# Fitting a helical minibinder to a Brassica DUF4371 protein

A site built from helices rich in leucine, valine and phenylalanine, with lysines and arginines among them, poses two problems at once: a binder has to cover greasy surface while accommodating nearby positive charge. Here that site belonged to a DUF4371 domain-containing protein from Brassica. Every structure and outcome below was computed, and none was measured.

Target sequence: MSVLFIVFKEVKKKNALLGRSFKTNKFKALLNLALSRLSILKNQRQVRCSQAISDVTDLLNLGHHENAYHRVDHVIKDQNTLDVLFFIHGYFTLLLDRVHLLEHNTTHLLRYLTIFKRGI

Starting binder sequence: MYDDDEKEIIEILAEVLDYLLQSSGPDDEEVDRFLREFAEAIDSAEDDPESKRSVFLRLLDALLEKLDRRIRR

Co-folded model of the target and the binder:
Amino acid sequence: MSVLFIVFKEVKKKNALLGRSFKTNKFKALLNLALSRLSILKNQRQVRCSQAISDVTDLLNLGHHENAYHRVDHVIKDQNTLDVLFFIHGYFTLLLDRVHLLEHNTTHLLRYLTIFKRGI
Amino acid sequence: MYDDDEKEIIEILAEVLDYLLQSSGPDDEEVDRFLREFAEAIDSAEDDPESKRSVFLRLLDALLEKLDRRIRR
Repeated sequence: MSVLFIVFKEVKKKNALLGRSFKTNKFKALLNLALSRLSILKNQRQVRCSQAISDVTDLLNLGHHENAYHRVDHVIKDQNTLDVLFFIHGYFTLLLDRVHLLEHNTTHLLRYLTIFKRGI
Repeated sequence: MYDDDEKEIIEILAEVLDYLLQSSGPDDEEVDRFLREFAEAIDSAEDDPESKRSVFLRLLDALLEKLDRRIRR
């Protein structure tokens, strides 16, 4: 069992004592705002990464290999952050698609869709 | 240290997950399934280059610290 999931369960246990309830429209608004913020970060980082790759290419073409190698480290870091942004954005998109299932607690339908995806 | 984009990613992630965690009951199977799948996907990023794993681990550490503070309140 993931350490992160264990933390999630402990937070849920504590918060359940507060008696809060799920409001579908509020969660949809939260997800849409989060996806919009993530898309802005993705676009900005993608532009920065493309420029950094172009800079490395220019340095190599000029024979400035040591400077190019130094810049490559920054390119790798930018690409790793971009990959994380795509990953999180994908999961929030999937969650938004499922938000009505959370409201109706349709476990059979969700279980069927999950098995169908994993049957590959 | 986290740059400004990484801090924003952590804040966005924490806001969404905190709402799920605050608003679901202890036995809400659909929320638990989503949280488990998300946690396992983060843990399963082992086929990433070491640099990609380092970014994920930093985000994971920040998220755990932020959630842990909420448990201690």

The 73-residue binder met the target with all three of its helices. Each variant made two substitutions in the running best binder, initially the starting design, and was compared with it.

## Leu20 to Lys and Gln22 to Glu

Lys20 with Glu22 was predicted to weaken binding greatly. In helix 1, Leu20 had rested against target Phe27, while Gln22 touched target Asn15 and hydrogen-bonded to target Arg20. No reliable binding mode emerged. Putting charge against an aromatic ring in place of leucine may have been costly, though neither substitution was isolated.

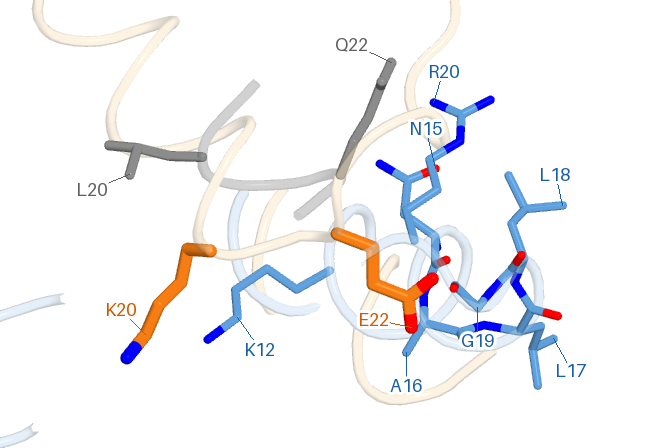
Leu20 to Lys and Gln22 to Glu on the earlier pose near target Asn15 and Arg20, with old side chains gray, new ones orange and target residues blue. The close-ups each come from a single predicted structure, whose polar contacts are dashed; only those that persist from model to model count as bonds in the text.

## Asp5 to Gln and Glu6 to Pro

The calculation strongly disfavored Gln5 with Pro6 and could not place the binder confidently. Asp5 had formed a salt bridge with target Arg45, whereas Glu6 only grazed target Thr81. Glutamine lacks the charge for that bridge, and proline may have disturbed helix 1.

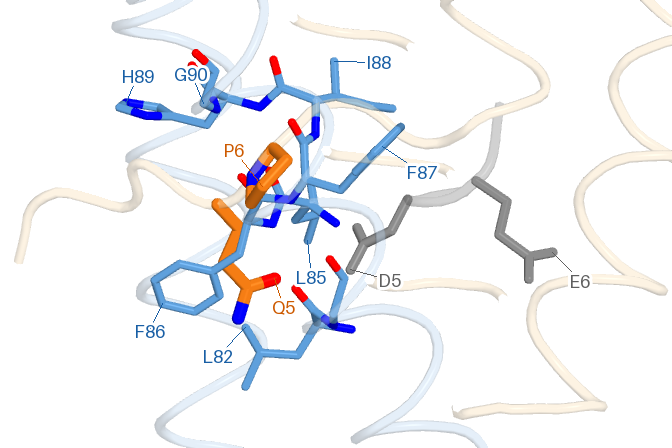
Asp5 to Gln and Glu6 to Pro on the earlier pose, with target Leu82 and Leu85.

## Ile12 to Gln and Val16 to Gly

The Gln12 and Gly16 variant was expected to be a much weaker binder. Ile12 had nestled against target Ala34, Arg37 and Leu38, and Val16 against target Phe27, Leu30, Leu31 and Phe92. The pose became uncertain, plausibly because consecutive turns of helix 1 lost their hydrophobic side chains.

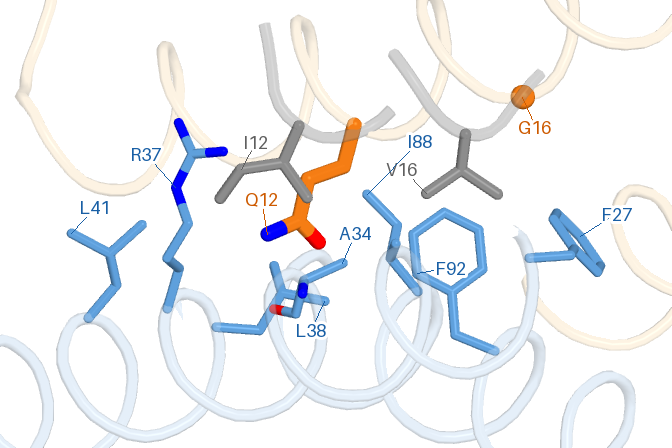
Ile12 to Gln and Val16 to Gly on the earlier pose, with target Phe27, Ala34, Leu38 and Phe92.

## Asp5 to Glu and Ile12 to Lys

With Glu5 and Lys12, the design was predicted to bind far more weakly, with no dependable pose. Glutamate retained the charge that had paired with target Arg45, so the likelier problem was lysine entering a greasy patch beside positively charged target Arg37.

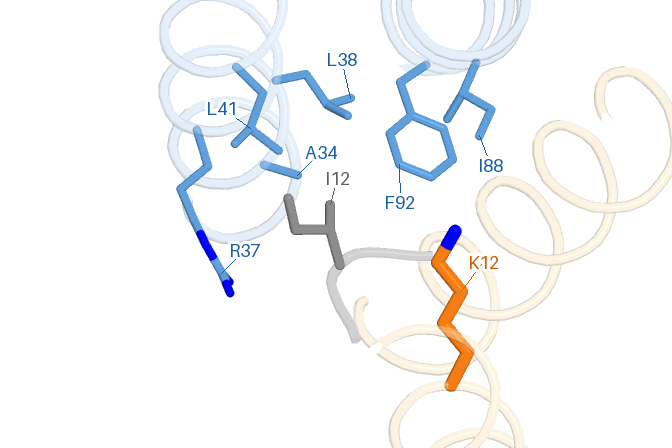
Ile12 to Lys on the earlier pose, with target Ala34, Arg37 and Leu38.

## Ile12 to Val and Glu29 to Gln

Val12 with Gln29 was disfavored by the calculation, and its placement was unresolved. Valine, one carbon smaller, may have underfilled the space by target Ala34 and Leu38. Glu29 in helix 2 had no consistent partner, although losing its charge could also have mattered.

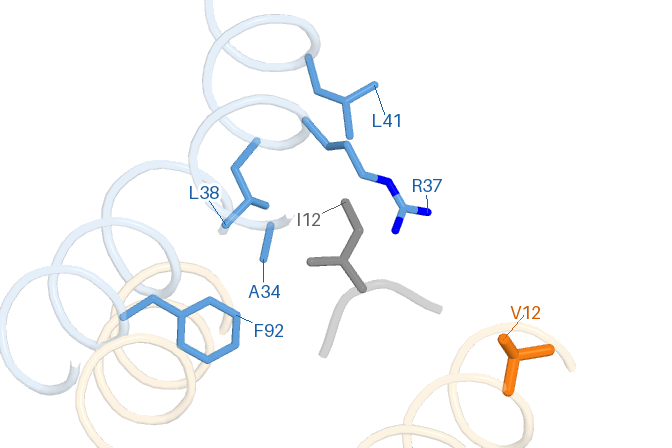
Ile12 to Val on the earlier pose, with target Ala34, Leu38 and Leu41.

## Ala39 to Gln and Leu64 to Phe

Gln39 with Phe64 left predicted binding about the same and was not kept. The pose shifted: position 39 in helix 2 exchanged packing against target Leu4 and Phe5 for contact with target Ser2 and a hydrogen bond to the Phe5 backbone. Position 64 in helix 3 moved from target Leu4 and Val7 to Tyr91 and Leu113. Gains and losses may have cancelled.

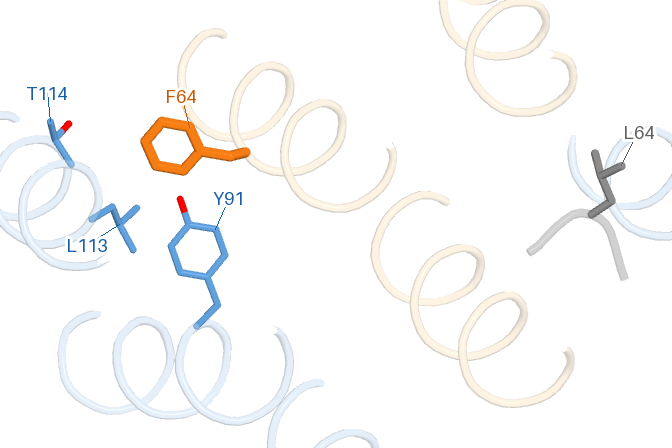
Leu64 to Phe by target Tyr91 and Leu113, with the old binder overlaid on the new pose.

## Ile12 to Glu and Ala39 to Ser

Introducing Glu12 and Ser39 was predicted to weaken binding. Both put polar groups where hydrocarbon had met the target, at its Leu38 and Leu4 respectively. Glutamate could in principle pair with target Arg37, but no trustworthy pose supported that.

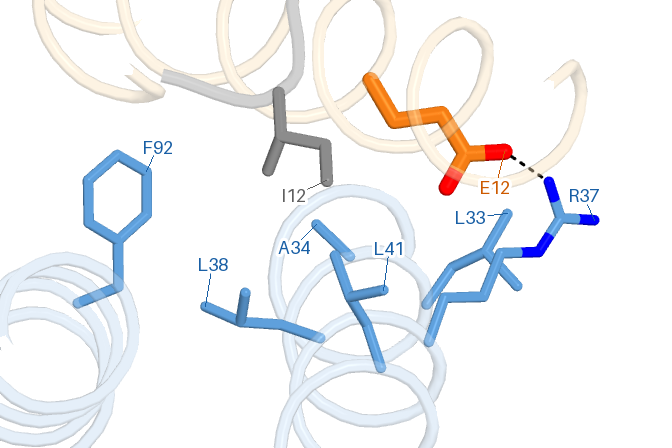
Ile12 to Glu, with target Ala34, Arg37 and Leu38.

## Phe34 to Lys and Lys52 to Leu

The Lys34 and Leu52 variant was expected to be a weaker binder. Phe34 had covered target Leu95, and Lys52 had touched target Asn80 and paired with target Asp83. Removing both an aromatic contact and a salt bridge might explain why no clear pose remained.

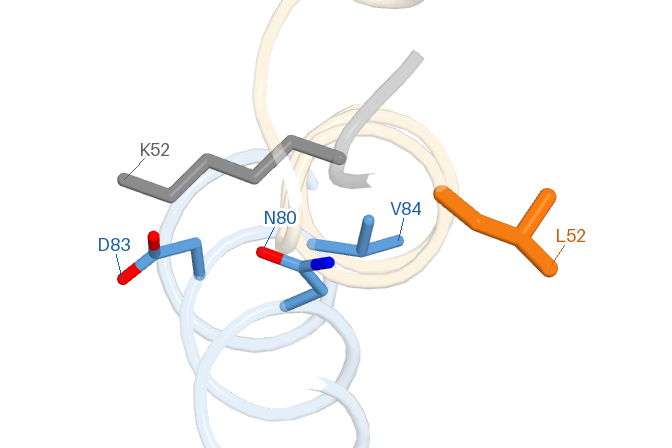
Lys52 to Leu on the earlier pose, with target Asn80, Asp83 and Val84.

## Ile42 to Leu and Phe56 to Tyr

Leu42 with Tyr56 was predicted to strengthen binding greatly, and this became the running best. Leu42 settled against target Leu4, which isoleucine had only brushed. The ring at position 56 kept target Val84 but traded target Phe87 for Ile88.

In the shifted pose, binder Arg53 reached target Asp83, binder Leu57 met target Phe87, and binder Glu11 paired with target Arg37. Better seating of the helices seemed a reasonable explanation, but neither substitution could be credited alone.

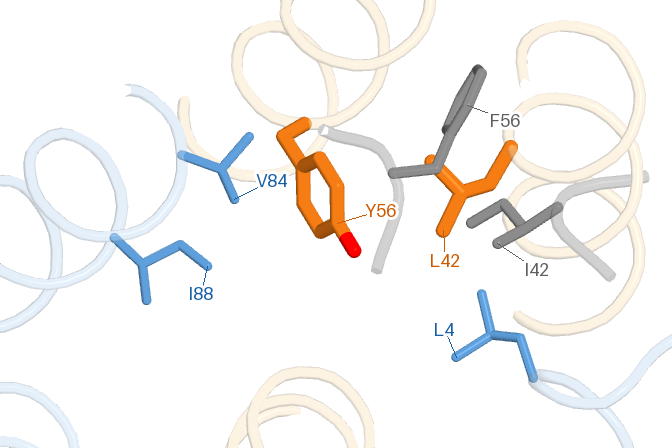
Ile42 to Leu and Phe56 to Tyr by target Leu4, Val84 and Ile88, with the old binder overlaid on the new pose.

## Tyr56 to Phe and Leu64 to Phe

Phenylalanine at both 56 and 64 was heavily disfavored by the calculation. Phe56 regained target Phe87, and Phe64 lay against target Leu94, Leu95, Arg98 and Lys117, where leucine had scarcely reached Leu94. However, binder Arg53 and Leu60 lost their packing against target Asp83 and Phe87. Since Phe64 had been tolerated earlier, the missing hydroxyl or the different pose may have mattered.

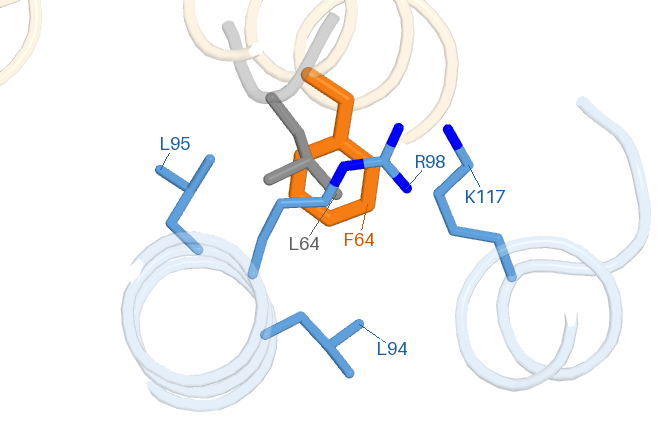
Leu64 to Phe by target Leu94, Leu95, Arg98 and Lys117, with the old binder overlaid on the new pose.

## Ile9 to Val and Pro26 to Trp

The design carrying Val9 and Trp26 was predicted to bind more weakly. Position 9 still touched target Leu85, and loop position 26 still had no steady partner, so tryptophan's bulk apparently went unused. Binder Arg53 lost its salt bridge to target Asp83, suggesting an indirect effect.

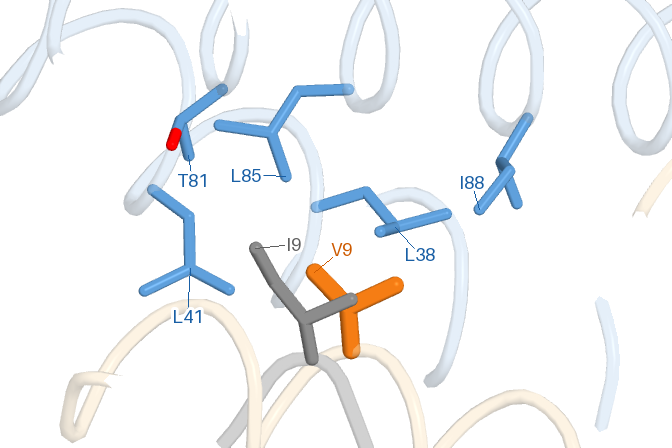
Ile9 to Val, with target Leu38, Leu85 and Ile88.

## Glu6 to Asn and Gln22 to Gly

A much weaker binder was expected from Asn6 with Gly22. Position 6 remained at the fringe of target Thr81, while glycine gave up glutamine's contact with target Phe22. Its flexibility may also have frayed the end of helix 1.

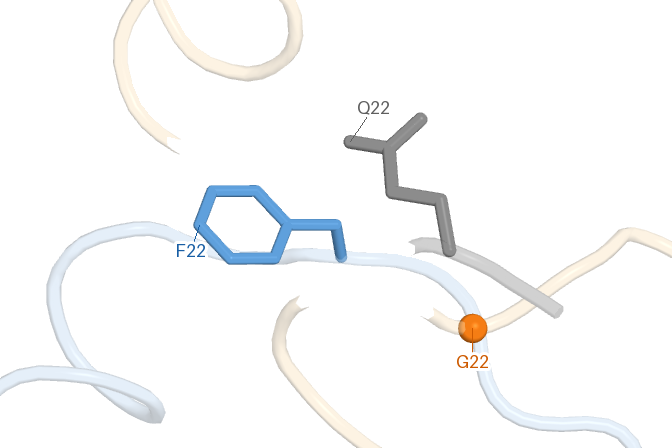
Gln22 to Gly, with target Phe22.

## Asp43 to Asn and Lys52 to Leu

Asn43 with Leu52 was predicted to weaken binding sharply. Asp43's hydrogen bond to target Ser2 disappeared, perhaps because a neutral amide is a poorer acceptor. Leu52 gained contact with target Val84 where lysine now had no steady partner, but neighboring Arg53 lost its bridge to target Asp83.

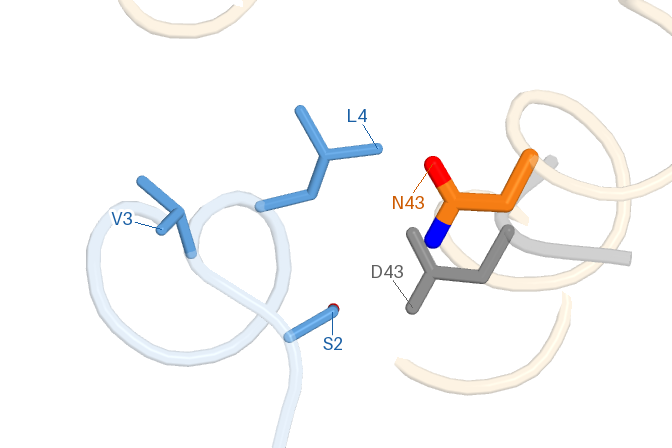
Asp43 to Asn, with target Ser2, Val3 and Leu4.

## Phe38 to Tyr and Leu57 to Val

The calculation strongly disfavored Tyr38 with Val57. Phe38's contact with target Phe8 was lost, possibly because the added hydroxyl suited that nonpolar surface poorly. Val57 still reached target Phe87, but binder Arg53 stopped packing against that ring and target Asp83.

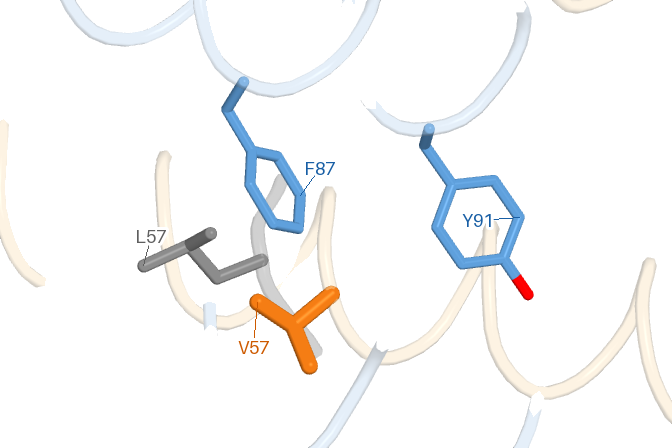
Leu57 to Val, with target Phe87 and Tyr91.

## Leu64 to Thr and Ile71 to Glu

With Thr64 and Glu71, the design was predicted to bind more tightly and became the running best. The old helix 3 side chains had only skimmed target Leu94 and Leu102. Thr64 hydrogen-bonded to target Tyr91 and touched target Leu113, while Glu71 lay against target Thr107 and Leu110. Replacing underused hydrophobic groups with polar ones that reached the target probably helped, though their shares were not separated.

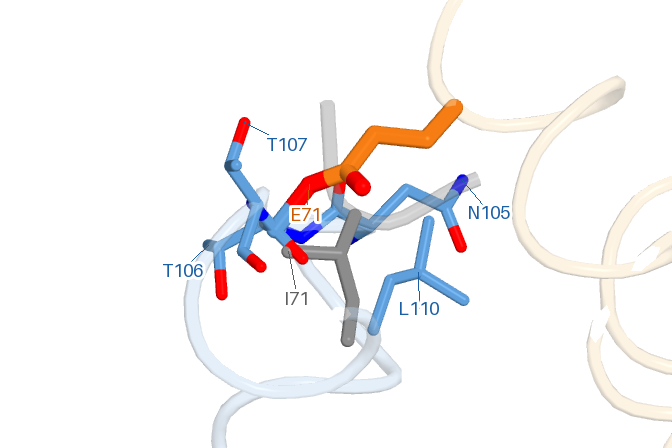
Ile71 to Glu by target Thr107 and Leu110, with the old binder overlaid on the new pose.

## Glu15 to Asp and Pro49 to Glu

Asp15 with Glu49 was predicted to bind far more weakly. Glu15 had bridged to target Lys14 and Arg37; aspartate, presumably too short, merely grazed target Leu30. Glu49 lost proline's contacts with target Lys77 and Asn80, and binder Thr64 lost its hydrogen bond.

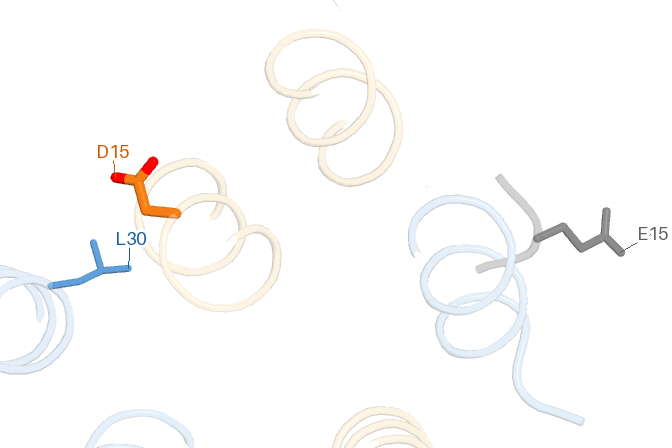
Glu15 to Asp by target Leu30, with the old binder overlaid on the new pose.

## Leu13 to Ile and Asp18 to Val

Ile13 with Val18 was expected to give a much weaker binder. Position 13 kept target Ile88 but lost target Phe92. Val18 replaced a hydrogen bond to target Asn15 with packing against target Val11, Lys12 and Asn15, which apparently did not compensate. Binder Arg53 also lost its salt bridge.

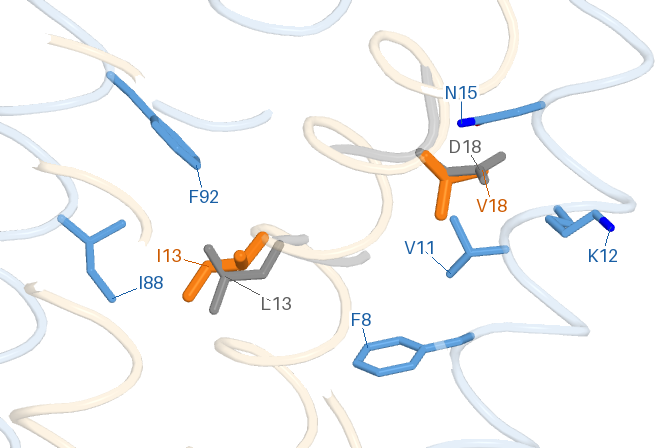
Leu13 to Ile and Asp18 to Val, with target Val11, Asn15, Ile88 and Phe92.

## What this target wants from a binder

The best design overall combined Ile42 to Leu, Phe56 to Tyr, Leu64 to Thr and Ile71 to Glu, and was predicted to bind far more tightly than the start.

Final sequence: MYDDDEKEIIEILAEVLDYLLQSSGPDDEEVDRFLREFAEALDSAEDDPESKRSVYLRLLDALTEKLDRRERR

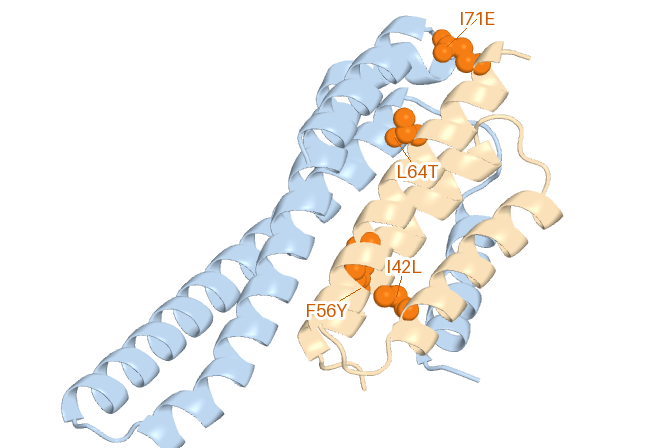
The final complex, with the target pale blue, the binder pale orange and the substituted side chains as orange spheres.

The predictions favored a hydrophobic stripe on binder helix 1 (Ile9, Ile12, Leu13, Val16, Tyr19 and Leu20), flanked by acids: Asp3 and Asp5 for target Arg45, and Glu8, Glu11 and Glu15 for target Arg37. On helix 2 they favored Phe38 and Leu42 against target Phe8 and Leu4, with Asp43 bonding to target Ser2. On helix 3 they favored Tyr56, Leu57 and Leu60 over the target surface from Val84 to Tyr91, Arg53 paired with target Asp83, and polar Thr64 and Glu71 farther along.

Because substitutions came in pairs, the warnings are inferences. The calculation disfavored variants that shrank or polarized the helix 1 stripe, put glycine or proline into that helix, shortened Glu15 or dislodged Arg53, even when new contacts appeared elsewhere.